# A nanobody against an SMI1/KNR4 family protein

This site on an SMI1/KNR4 family protein from an uncultured Oscillibacter species mixes aromatic and aliphatic side chains with many acidic ones. A binder has to cover nonpolar surface while leaving the nearby carboxylates either solvated or paired with polar partners.

Target sequence: MDYLNWIQKMVTVRDEMRSLDSEKLYRYYPPNKGCSAEDIFQVENRLKITMDSQYAEFLKCADGWREFFASISLLGTRELISGPDMEMAKELLKIVHPLNPQLGFAEDELLPIAVDEVGACFFVITPPINGENGEVIWFAGQEVERYDSFDRFLSAILQYNIDDLEESFKGQESK

Starting nanobody: DVQLQASGGGSVQAGGSLRLSCVASQNLLIFLELGWYRQVPGSQRERVALIRSSKTVVAGSVEGRFTISRDNAKNSIYLQMNNLKPEDSAVYYCRAFGPGRYWGQGTQVTVSS

Co-folded model of the target and the binder:
């Protein structure tokens, strides 16, 4: 996936949405500056994990993105190590994990990567296995959607933003 | 698939009140965002009020007059509209978002001078 091109499309959609959001119902933040390979290495060492390669490569282009979809923030290397977003996401995972006994992963195998401002929902990535990328899982009290990879998750997020712009701000029905 | 059924529209004199209801065919907890929108013919559809995660936001033009709420047990969201003005006349639509995108069929609100 071309992450810089994806970021440019997202910025274009979010900028247009901001210009049409006269009532200021959403907040709009730029993507964070990309991280270094050393930042990824430090996350892996601190958390004792192998980071998904697609997620890691994306973070080198944008190291997190606050409220990139509605009130949901994508976590970057600093948020992954510590902070209120990771703390909230871990608390939500403690609640949700026992409610999903067929999930197939231990709680500590699931890495939170995105979380809503008030904790209504959050996203985790599963560990990479046998050189294959992990899946992304959307939780809102229960599993509500699953993406085959981080790239598929990014494609979905872009489409959700496009749909929101078209339907909510322009008044056009999506197909 | 999710279906939304809006109701409660009608005609009212300025200063009056109406309560719009929207019933979902699915559990409301699966949605990231629930809301009410309105459209006057020839204009863009505009946002009126949203519930996102438990936070509510209303448009400035209806602040203090309109209130959005939900009843999870009834799979319903509501828009309480008080002190109605002729400029509030529109077709009102409920919406549920994430995952998927769902709109109700709309309900007409007409406010007479």
């Amino acid at each position: 996936m071309d992450y810089l091109n994806w970021i440019q499309k997202m910025v274009t959609v979010r900028d247009e949405m901001r210009s049409l959001d006269s009532e200021k119902l959403y907040r709009y933040y730029p993507p964070n500056k990309g991280c270094s390979a050393e930042d990824i290495f430090q996350v892996e060492n601190r958390l004792k994990i192998t980071m998904d390669s697609q997620y890691a490569e994306f973070l080198k282009c944008a190291d997190g993105w606050r409220e990139f979809f509605a009130s949901i923030s994508l976590l970057g290397t600093r948020e992954l190590i510590s902070g209120p977003d990771m703390e909230m996401a871990k608390e939500l995972l403690k609640i949700v994990h026992p409610l999903n006994p067929q999930l197939g992963f231990a709680e500590d195998e699931l890495l939170p990567i995105a979380v809503d401002e008030v904790g209504a929902c959050f996203f985790v990535i599963t560990p990479p296995i046998n050189g294959e990328n992990g899946e992304v899982i959307w939780f809102a009290g229960q599993e509500v959607e699953r993406y085959d990879s981080f790239d598929r998750f990014l494609s979905a997020i872009l489409q959700y933003n496009i749909d929101d712009l078209e339907e909510s701000f322009k008044g056009q029905e999506s197909k | 698939d999710v279906q939304l059924q809006a109701s409660g529209g009608g005609s009212v004199q300025a200063g009056g009140s109406l309560r719009l209801s929207c019933v979902a065919s699915q559990n409301l907890l699966i949605f990231l965002e629930l809301g009410w929108y309105r459209q006057v013919p020839g204009s863009q559809r505009e946002r009126v009020a949203l519930i996102r995660s438990s936070k509510t936001v209303v448009a400035g033009s209806v602040e203090g007059r309109f209130t959005i709420s939900r009843d999870n047990a009834k799979n319903s969201i509501y828009l309480q509209m008080n002190n109605l003005k002729p400029e509030d006349s529109a077709v009102y639509y409920c919406r549920a978002f994430g995952p998927g995108r769902y709109w109700g069929q709309g309900t007409q609100v007409t406010v007479s001078s």

All structures and binding effects here come from a structure prediction model and its assessment of the interface, not from measurement. Numbering is sequential along each chain rather than by an antibody scheme. Mutations are always in the nanobody, and each contact names the nanobody residue first and its target partners after.

Each mutant is made from and compared with the current lead, the best design so far, beginning with the starting nanobody.

## The CDR loops and the acidic helix

The mutant I30L, G98L gives a large predicted gain. Gly98 in CDR3 only grazes the target's Trp138, whereas Leu98 lies against Tyr160 and Asp164 on an acidic helix. Leu30 in CDR1 keeps isoleucine's contact with Val144 and adds Gln142. The pose also shifts: Arg52 gains a salt bridge to Asp164 and hydrogen bonds to target Tyr26 and Ser168, while Glu33 leaves Tyr26. Filling the space beside the glycine plausibly helps, but neither mutation is tested alone. Both are carried forward.

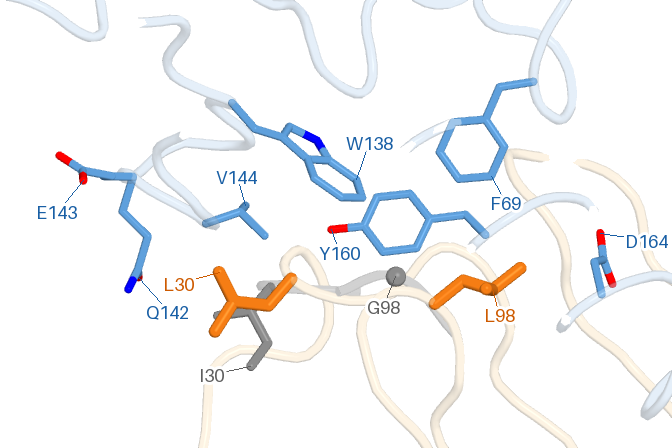
I30L and G98L near target Trp138, Gln142, Val144, Tyr160 and Asp164, with old side chains in gray, new ones in orange and target residues in blue. Only one of the repeated predictions is pictured each time, with dashes for its possible hydrogen bonds; the text counts only contacts that most of the models share.

Combining R52N, R95E and F97D causes a large predicted loss, and the lead stands. The mutant cannot be placed reliably, so only the old contacts offer clues. Arg52 and Arg95 form salt bridges with Asp164 and Glu167 respectively, and Phe97 rests on those acids and Asp163. Removing two positive charges and adding two negative ones probably makes this face repel the helix.

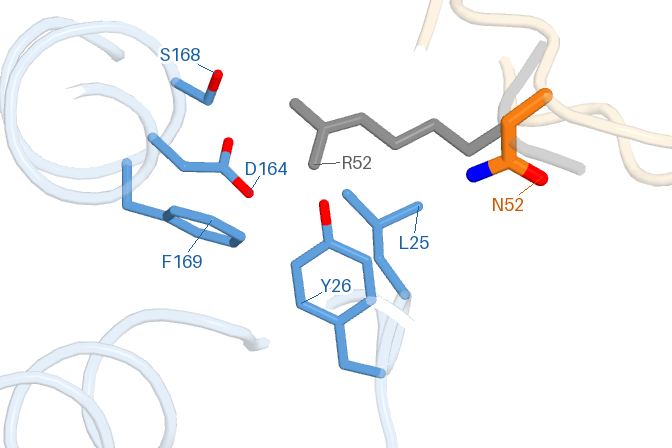
R52N laid onto the earlier design's pose, beside target Leu25, Tyr26, Asp164 and Ser168.

With L28N, P99N and R101H, the nanobody is predicted to bind more tightly and becomes the current lead. Asn99 retains proline's packing against Trp138, Val144 and Tyr160, and adds a hydrogen bond to Glu145, a polar partner for an acid beside nonpolar surface. His101 gives up arginine's salt bridges to Asp163 and Glu167 and sits against Asp164 and Glu167. Asn28 makes faint contact where leucine has no stable partner, and nearby Leu30 moves from Gln142 and Val144 to Ala120, gaining a backbone-to-backbone hydrogen bond with Ala140. Any of these changes could contribute.

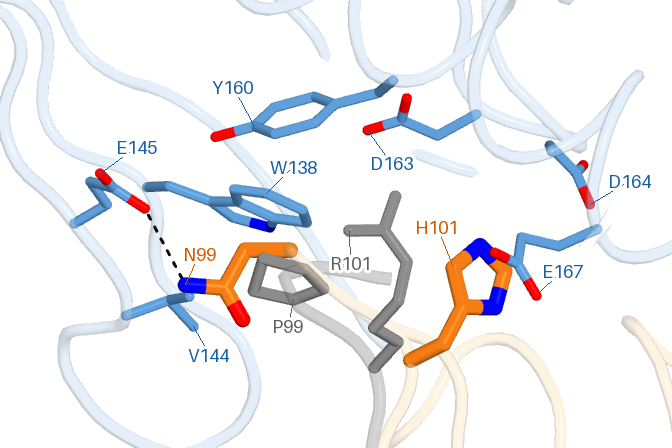
P99N and R101H with target Trp138, Val144, Glu145, Tyr160, Asp164 and Glu167.

## CDR2 and the neighboring loop contacts

The set L29R, R52D, R95Y ranks far worse and is dropped. In the lead, Leu29 touches Gln142, Arg52 lies along target Leu25 and Tyr26, and Arg95 hydrogen-bonds to Ser168. No dependable pose emerges for the mutant. An aspartate at 52 may be poorly suited to such an acidic site, though the other mutations could also be responsible.

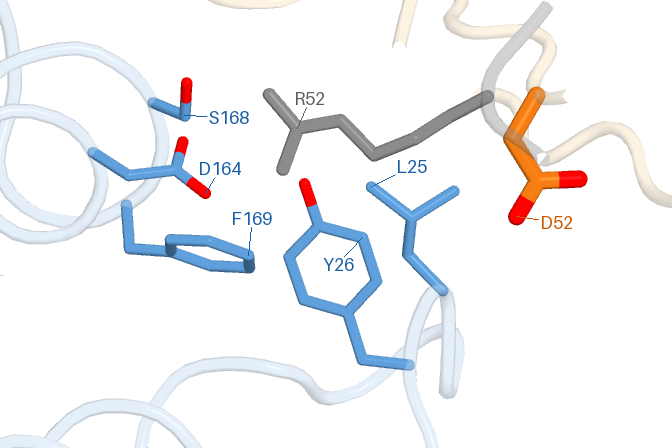
R52D among target Leu25, Tyr26, Asp164 and Phe169.

Predicted binding is essentially unchanged by L30I, L34M and R52K, so none is kept. Ile30 reproduces leucine's contacts with Ala120, Ala140 and Gly141, including the backbone hydrogen bond. Position 34 has no lasting contact as either residue. Lys52 stays against target Tyr26 but moves its hydrogen bond from that residue to the Leu25 backbone. These conservative swaps appear to preserve the local chemistry.

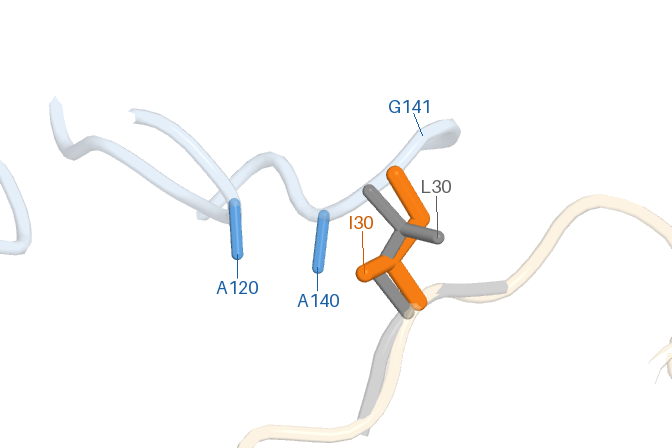
L30I beside target Ala120, Ala140 and Gly141.

The mutant L50I, S53A, L98I ranks about level with the current lead, which stays. Ile50 still meets target Leu25, and position 53 brushes Ser71 either way. Ile98 keeps Trp138 and Val144, where Leu98 now sits, but loses Ala140. A change in aliphatic branching seems tolerable here.

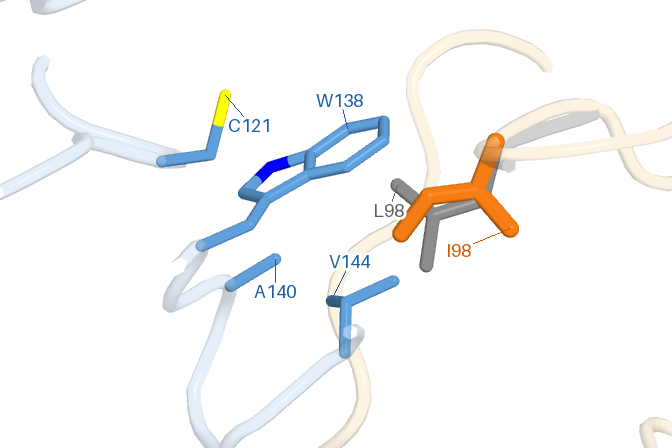
L98I with target Cys121, Trp138, Ala140 and Val144.

Together, Q26Y, N28Y and H101E are computed to be strongly unfavorable and are discarded. The model finds no convincing arrangement for the complex. His101 lies against Asp164 and Glu167, so a glutamate there would probably be repelled. The bulky tyrosines may also disturb CDR1, where the nanobody's Gln26 hydrogen-bonds to Gln142 and Asn28 skims the same target loop.

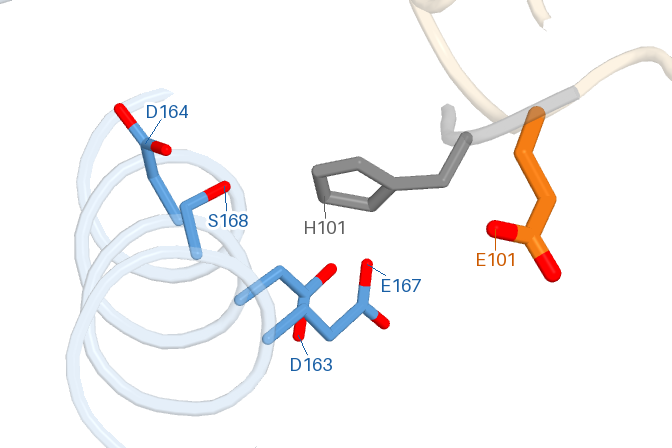
H101E next to target Asp163, Asp164, Glu167 and Ser168.

Pairing R52K with F97L gives a mutant predicted to bind more weakly, leaving the lead in place. Lys52 bonds to the backbone of target Leu25 but lacks arginine's packing against Leu25 and Tyr26. Leu97 keeps phenylalanine's contact with target Phe69 and loses Asp164. In the framework, Arg47 loses its salt bridge to Glu23 and its hydrogen bond to Ser168. Several small losses may be adding up.

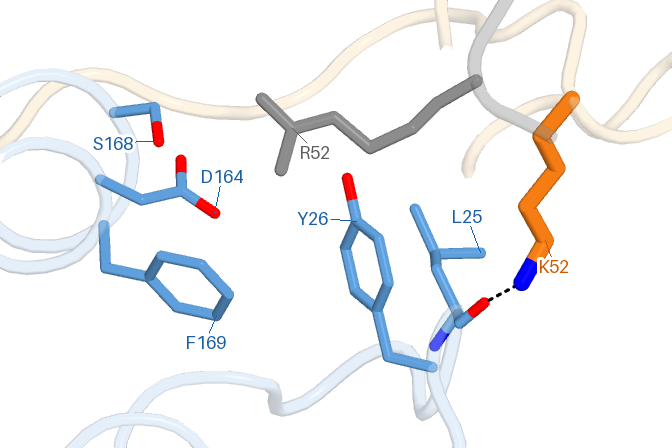
R52K near target Leu25, Tyr26, Asp164 and Ser168.

The combination S54L, V57Y, F97L ranks better, and all three mutations enter the lead. Ser54 has no stable partner, whereas Leu54 reaches Val118, a natural match of aliphatic side chains. Tyr57 covers target Glu23 and Leu25 as valine does. Leu97 only brushes Phe69 and Asp164, which phenylalanine contacts more fully. Since F97L also appears in the preceding loss, the CDR2 mutations are the likelier source of the gain.

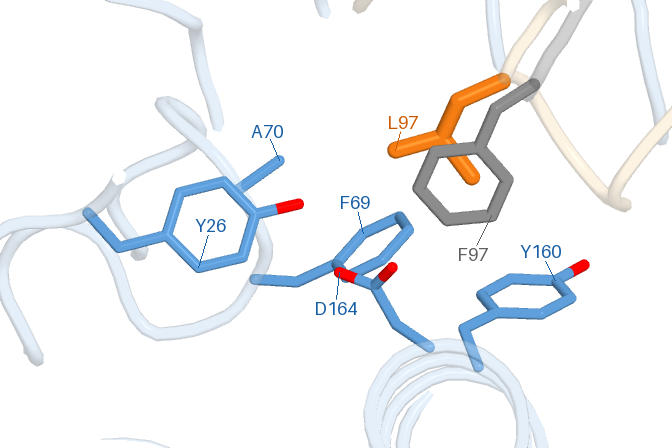
F97L among target Tyr26, Phe69, Ala70, Tyr160 and Asp164.

Introducing R52K, R95V and G100R yields a predicted gain and a new lead. Lys52 keeps arginine's hydrogen bond to the target Leu25 backbone and its contact with Tyr26. Val95 gives up the bond to Ser168, and position 100 makes no persistent contact before or after. These local contacts do not explain the gain. It may arise in the framework, where Gln39 and Gln44 now hydrogen-bond to the backbone of Gln172 and Lys170 respectively.

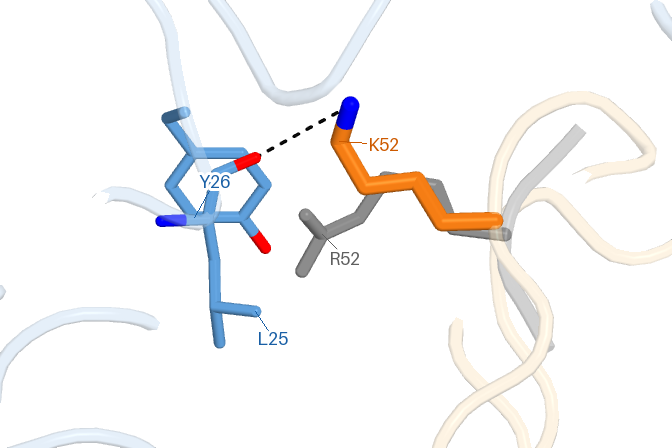
R52K beside target Leu25 and Tyr26.

## CDR3, CDR1 and the surface around target Trp138

The mutant L50W, L98F, N99R is predicted to bind far more weakly and is not retained. Trp50, like leucine, hardly reaches target Leu25. Phe98 keeps Trp138 and Val144 but loses Ala140, while Arg99 forms a salt bridge with Glu145 and loses Val144. In CDR1, Leu29 leaves Gln142 and Leu30 loses its backbone bond to Ala140. The larger CDR3 residues may displace the neighboring loop, at a cost the salt bridge does not repay.

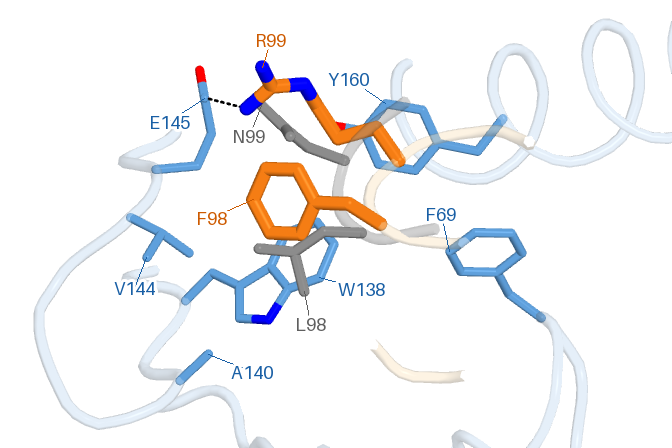
N99R and L98F with target Trp138, Ala140, Val144, Glu145 and Tyr160.

Making L29I, L98F and N99Q produces a large predicted loss, so the lead is unchanged. Phe98 keeps all of leucine's partners this time, but Gln99 loses both Val144 and the hydrogen bond to Glu145. Ile29 holds only a faint contact with Gln142, and Leu30 again loses its backbone bond to Ala140. Both Phe98 mutants thus loosen CDR1 in the model, which casts suspicion on the aromatic ring without isolating it.

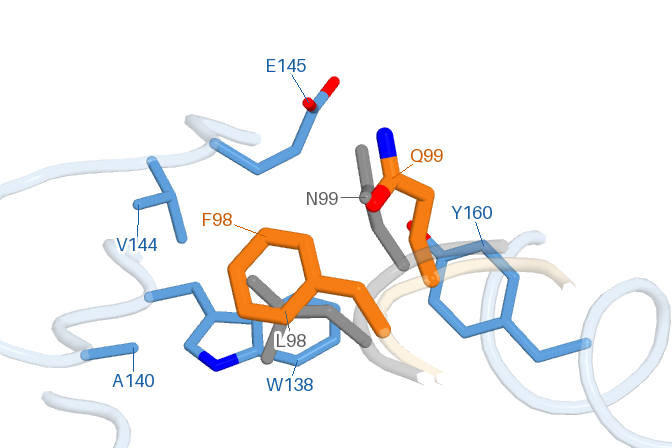
L98F and N99Q near target Trp138, Ala140, Val144 and Glu145.

With Y57V, V58Y and N99A, the design ranks far worse and is set aside. Ala99 still meets Trp138 and Tyr160, but its methyl group misses Val144 and cannot hydrogen-bond to Glu145. Val57 keeps target Leu25 and adds Glu23, which Tyr58 only grazes. Arg45 and Lys52 also lose hydrogen bonds to the target backbone, so the cost may be spread over several parts of the interface.

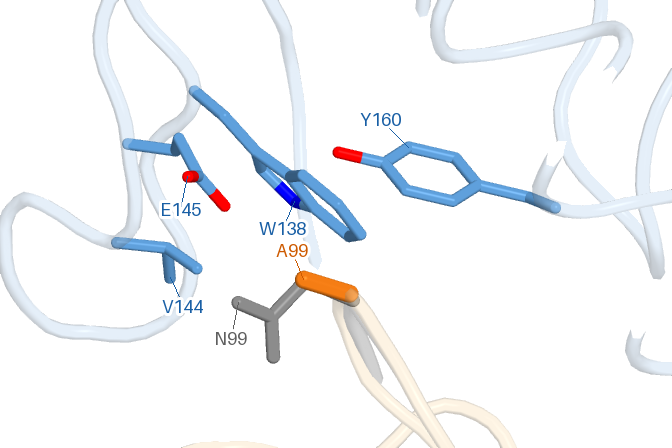
N99A beside target Trp138, Val144, Glu145 and Tyr160.

The mutations L32A, L98T and N99V are computed to be highly unfavorable, and none is adopted. There is no trustworthy pose to inspect. In the lead, Leu32 nestles among target Phe69, Ile72, Asp116 and Cys121, and Leu98 covers Trp138, Ala140 and Val144. Alanine and threonine probably leave much of this surface uncovered, and valine has no side-chain donor for Glu145.

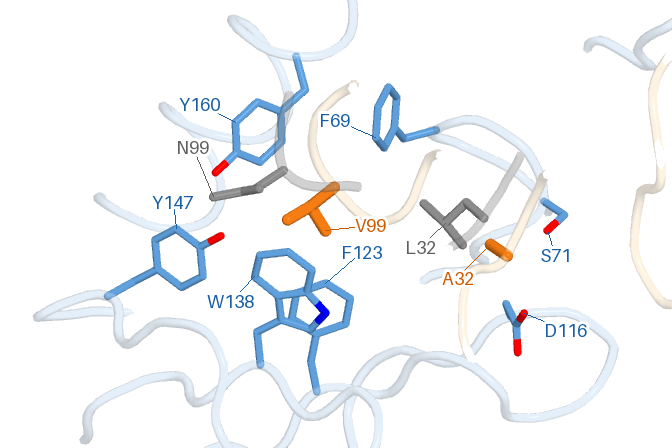
N99V and L32A with target Phe69, Asp116, Trp138 and Tyr160.

The pair L29Y, H101A is predicted to weaken binding greatly, and the current lead holds. Tyr29 keeps Gln142 and adds Val144. His101 hydrogen-bonds to Asp164 and Ser168 and lies against Asp164 and Glu167, whereas Ala101 retains just a trace of contact with Glu167. Losing this attachment to the helix is the likelier cause, although the tyrosine may share the blame.

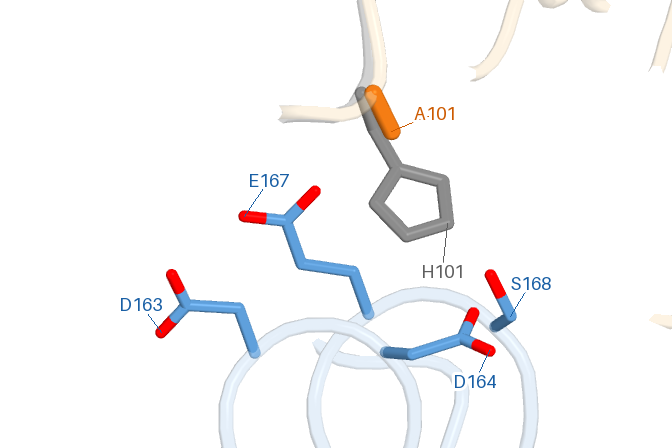
H101A near target Asp163, Asp164, Glu167 and Ser168.

The set L30I, E33D, N99P brings a large predicted loss and is rejected. The mutant has no well-defined placement. Ile30 is tolerated in an earlier mutant and Pro99 belongs to earlier leads, which draws attention to position 33. Glu33 rests against and hydrogen-bonds to target Tyr26 in the current lead, and aspartate may be too short to do so. Proline also removes the donor for Glu145 and may no longer suit the loop.

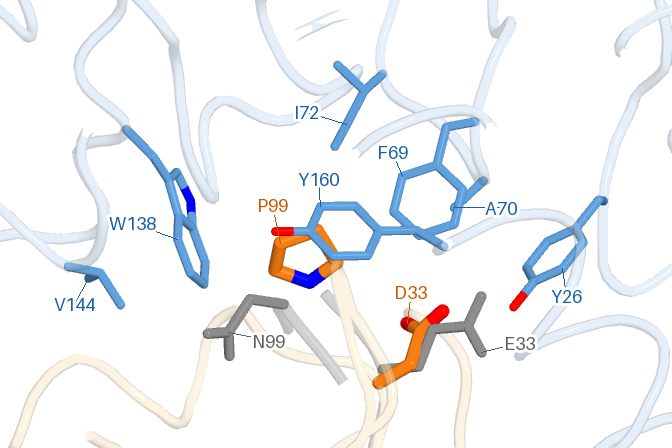
N99P and E33D among target Tyr26, Phe69, Trp138, Val144 and Tyr160.

The mutant N28H, L30I, N99M ranks about the same as the lead and does not replace it. His28 stays peripheral, and Ile30 preserves leucine's contacts. Met99 loses the hydrogen bond to Glu145 but covers Trp138, Val144 and Tyr160. Arginine, glutamine and alanine at 99 all lose Val144, in mutants that rank far worse, suggesting that complete packing matters more here than the hydrogen bond.

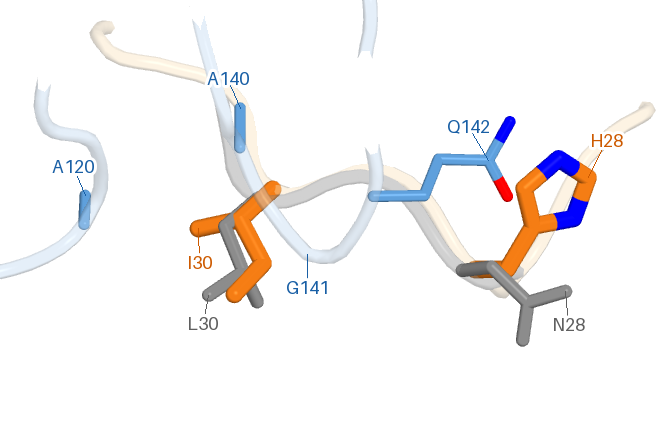
L30I and N28H beside target Ala120, Ala140, Gly141 and Gln142.

## The interface as a whole

The best design carries L28N, I30L, R52K, S54L, V57Y, R95V, F97L, G98L, P99N, G100R and R101H. It ranks far better than the starting nanobody, and its interface is predicted with confidence.

Final sequence: DVQLQASGGGSVQAGGSLRLSCVASQNNLLFLELGWYRQVPGSQRERVALIKSLKTYVAGSVEGRFTISRDNAKNSIYLQMNNLKPEDSAVYYCVALLNRHYWGQGTQVTVSS

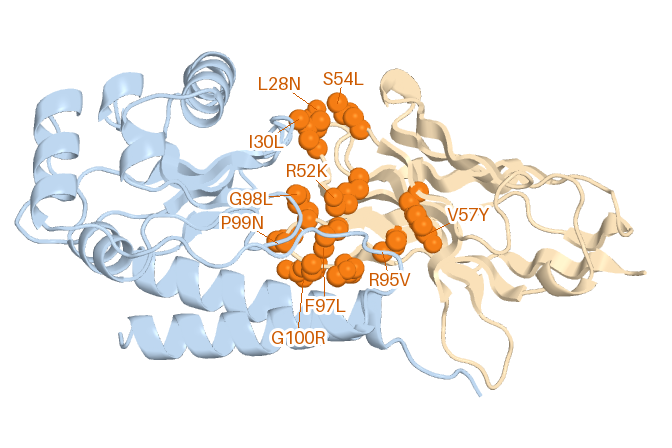
The final complex, with the target in pale blue, the nanobody in pale orange and side chains that differ from the start as orange spheres.

Because the mutations come in groups, preferences at single positions are inferences. The predictions favor medium-sized aliphatic side chains over the target's nonpolar surface: leucine at nanobody position 32 against Phe69 and Ile72, leucine or isoleucine at 98 against Trp138 and Val144, and leucine at 54 against Val118. Position 30 accepts leucine or isoleucine, with its backbone bonded to Ala140. Position 99 does best spanning Trp138, Val144 and Tyr160, as asparagine and methionine do.

Among the polar contacts, the predictions favor histidine at 101 against the acidic helix, and glutamate at 33 with lysine or arginine at 52 beside target Tyr26. Framework residues Gln39, Gln44, Arg45, Arg47 and Trp103 add hydrogen bonds near the target's C-terminus. Salt bridges to the helix appear dispensable, since the best design has none.

The changes to avoid, by these predictions, are new acidic side chains at 52, 95, 97 or 101, an aromatic ring at 98, and shortening of the side chains at 32, 33, 99 or 101 that carry the interface.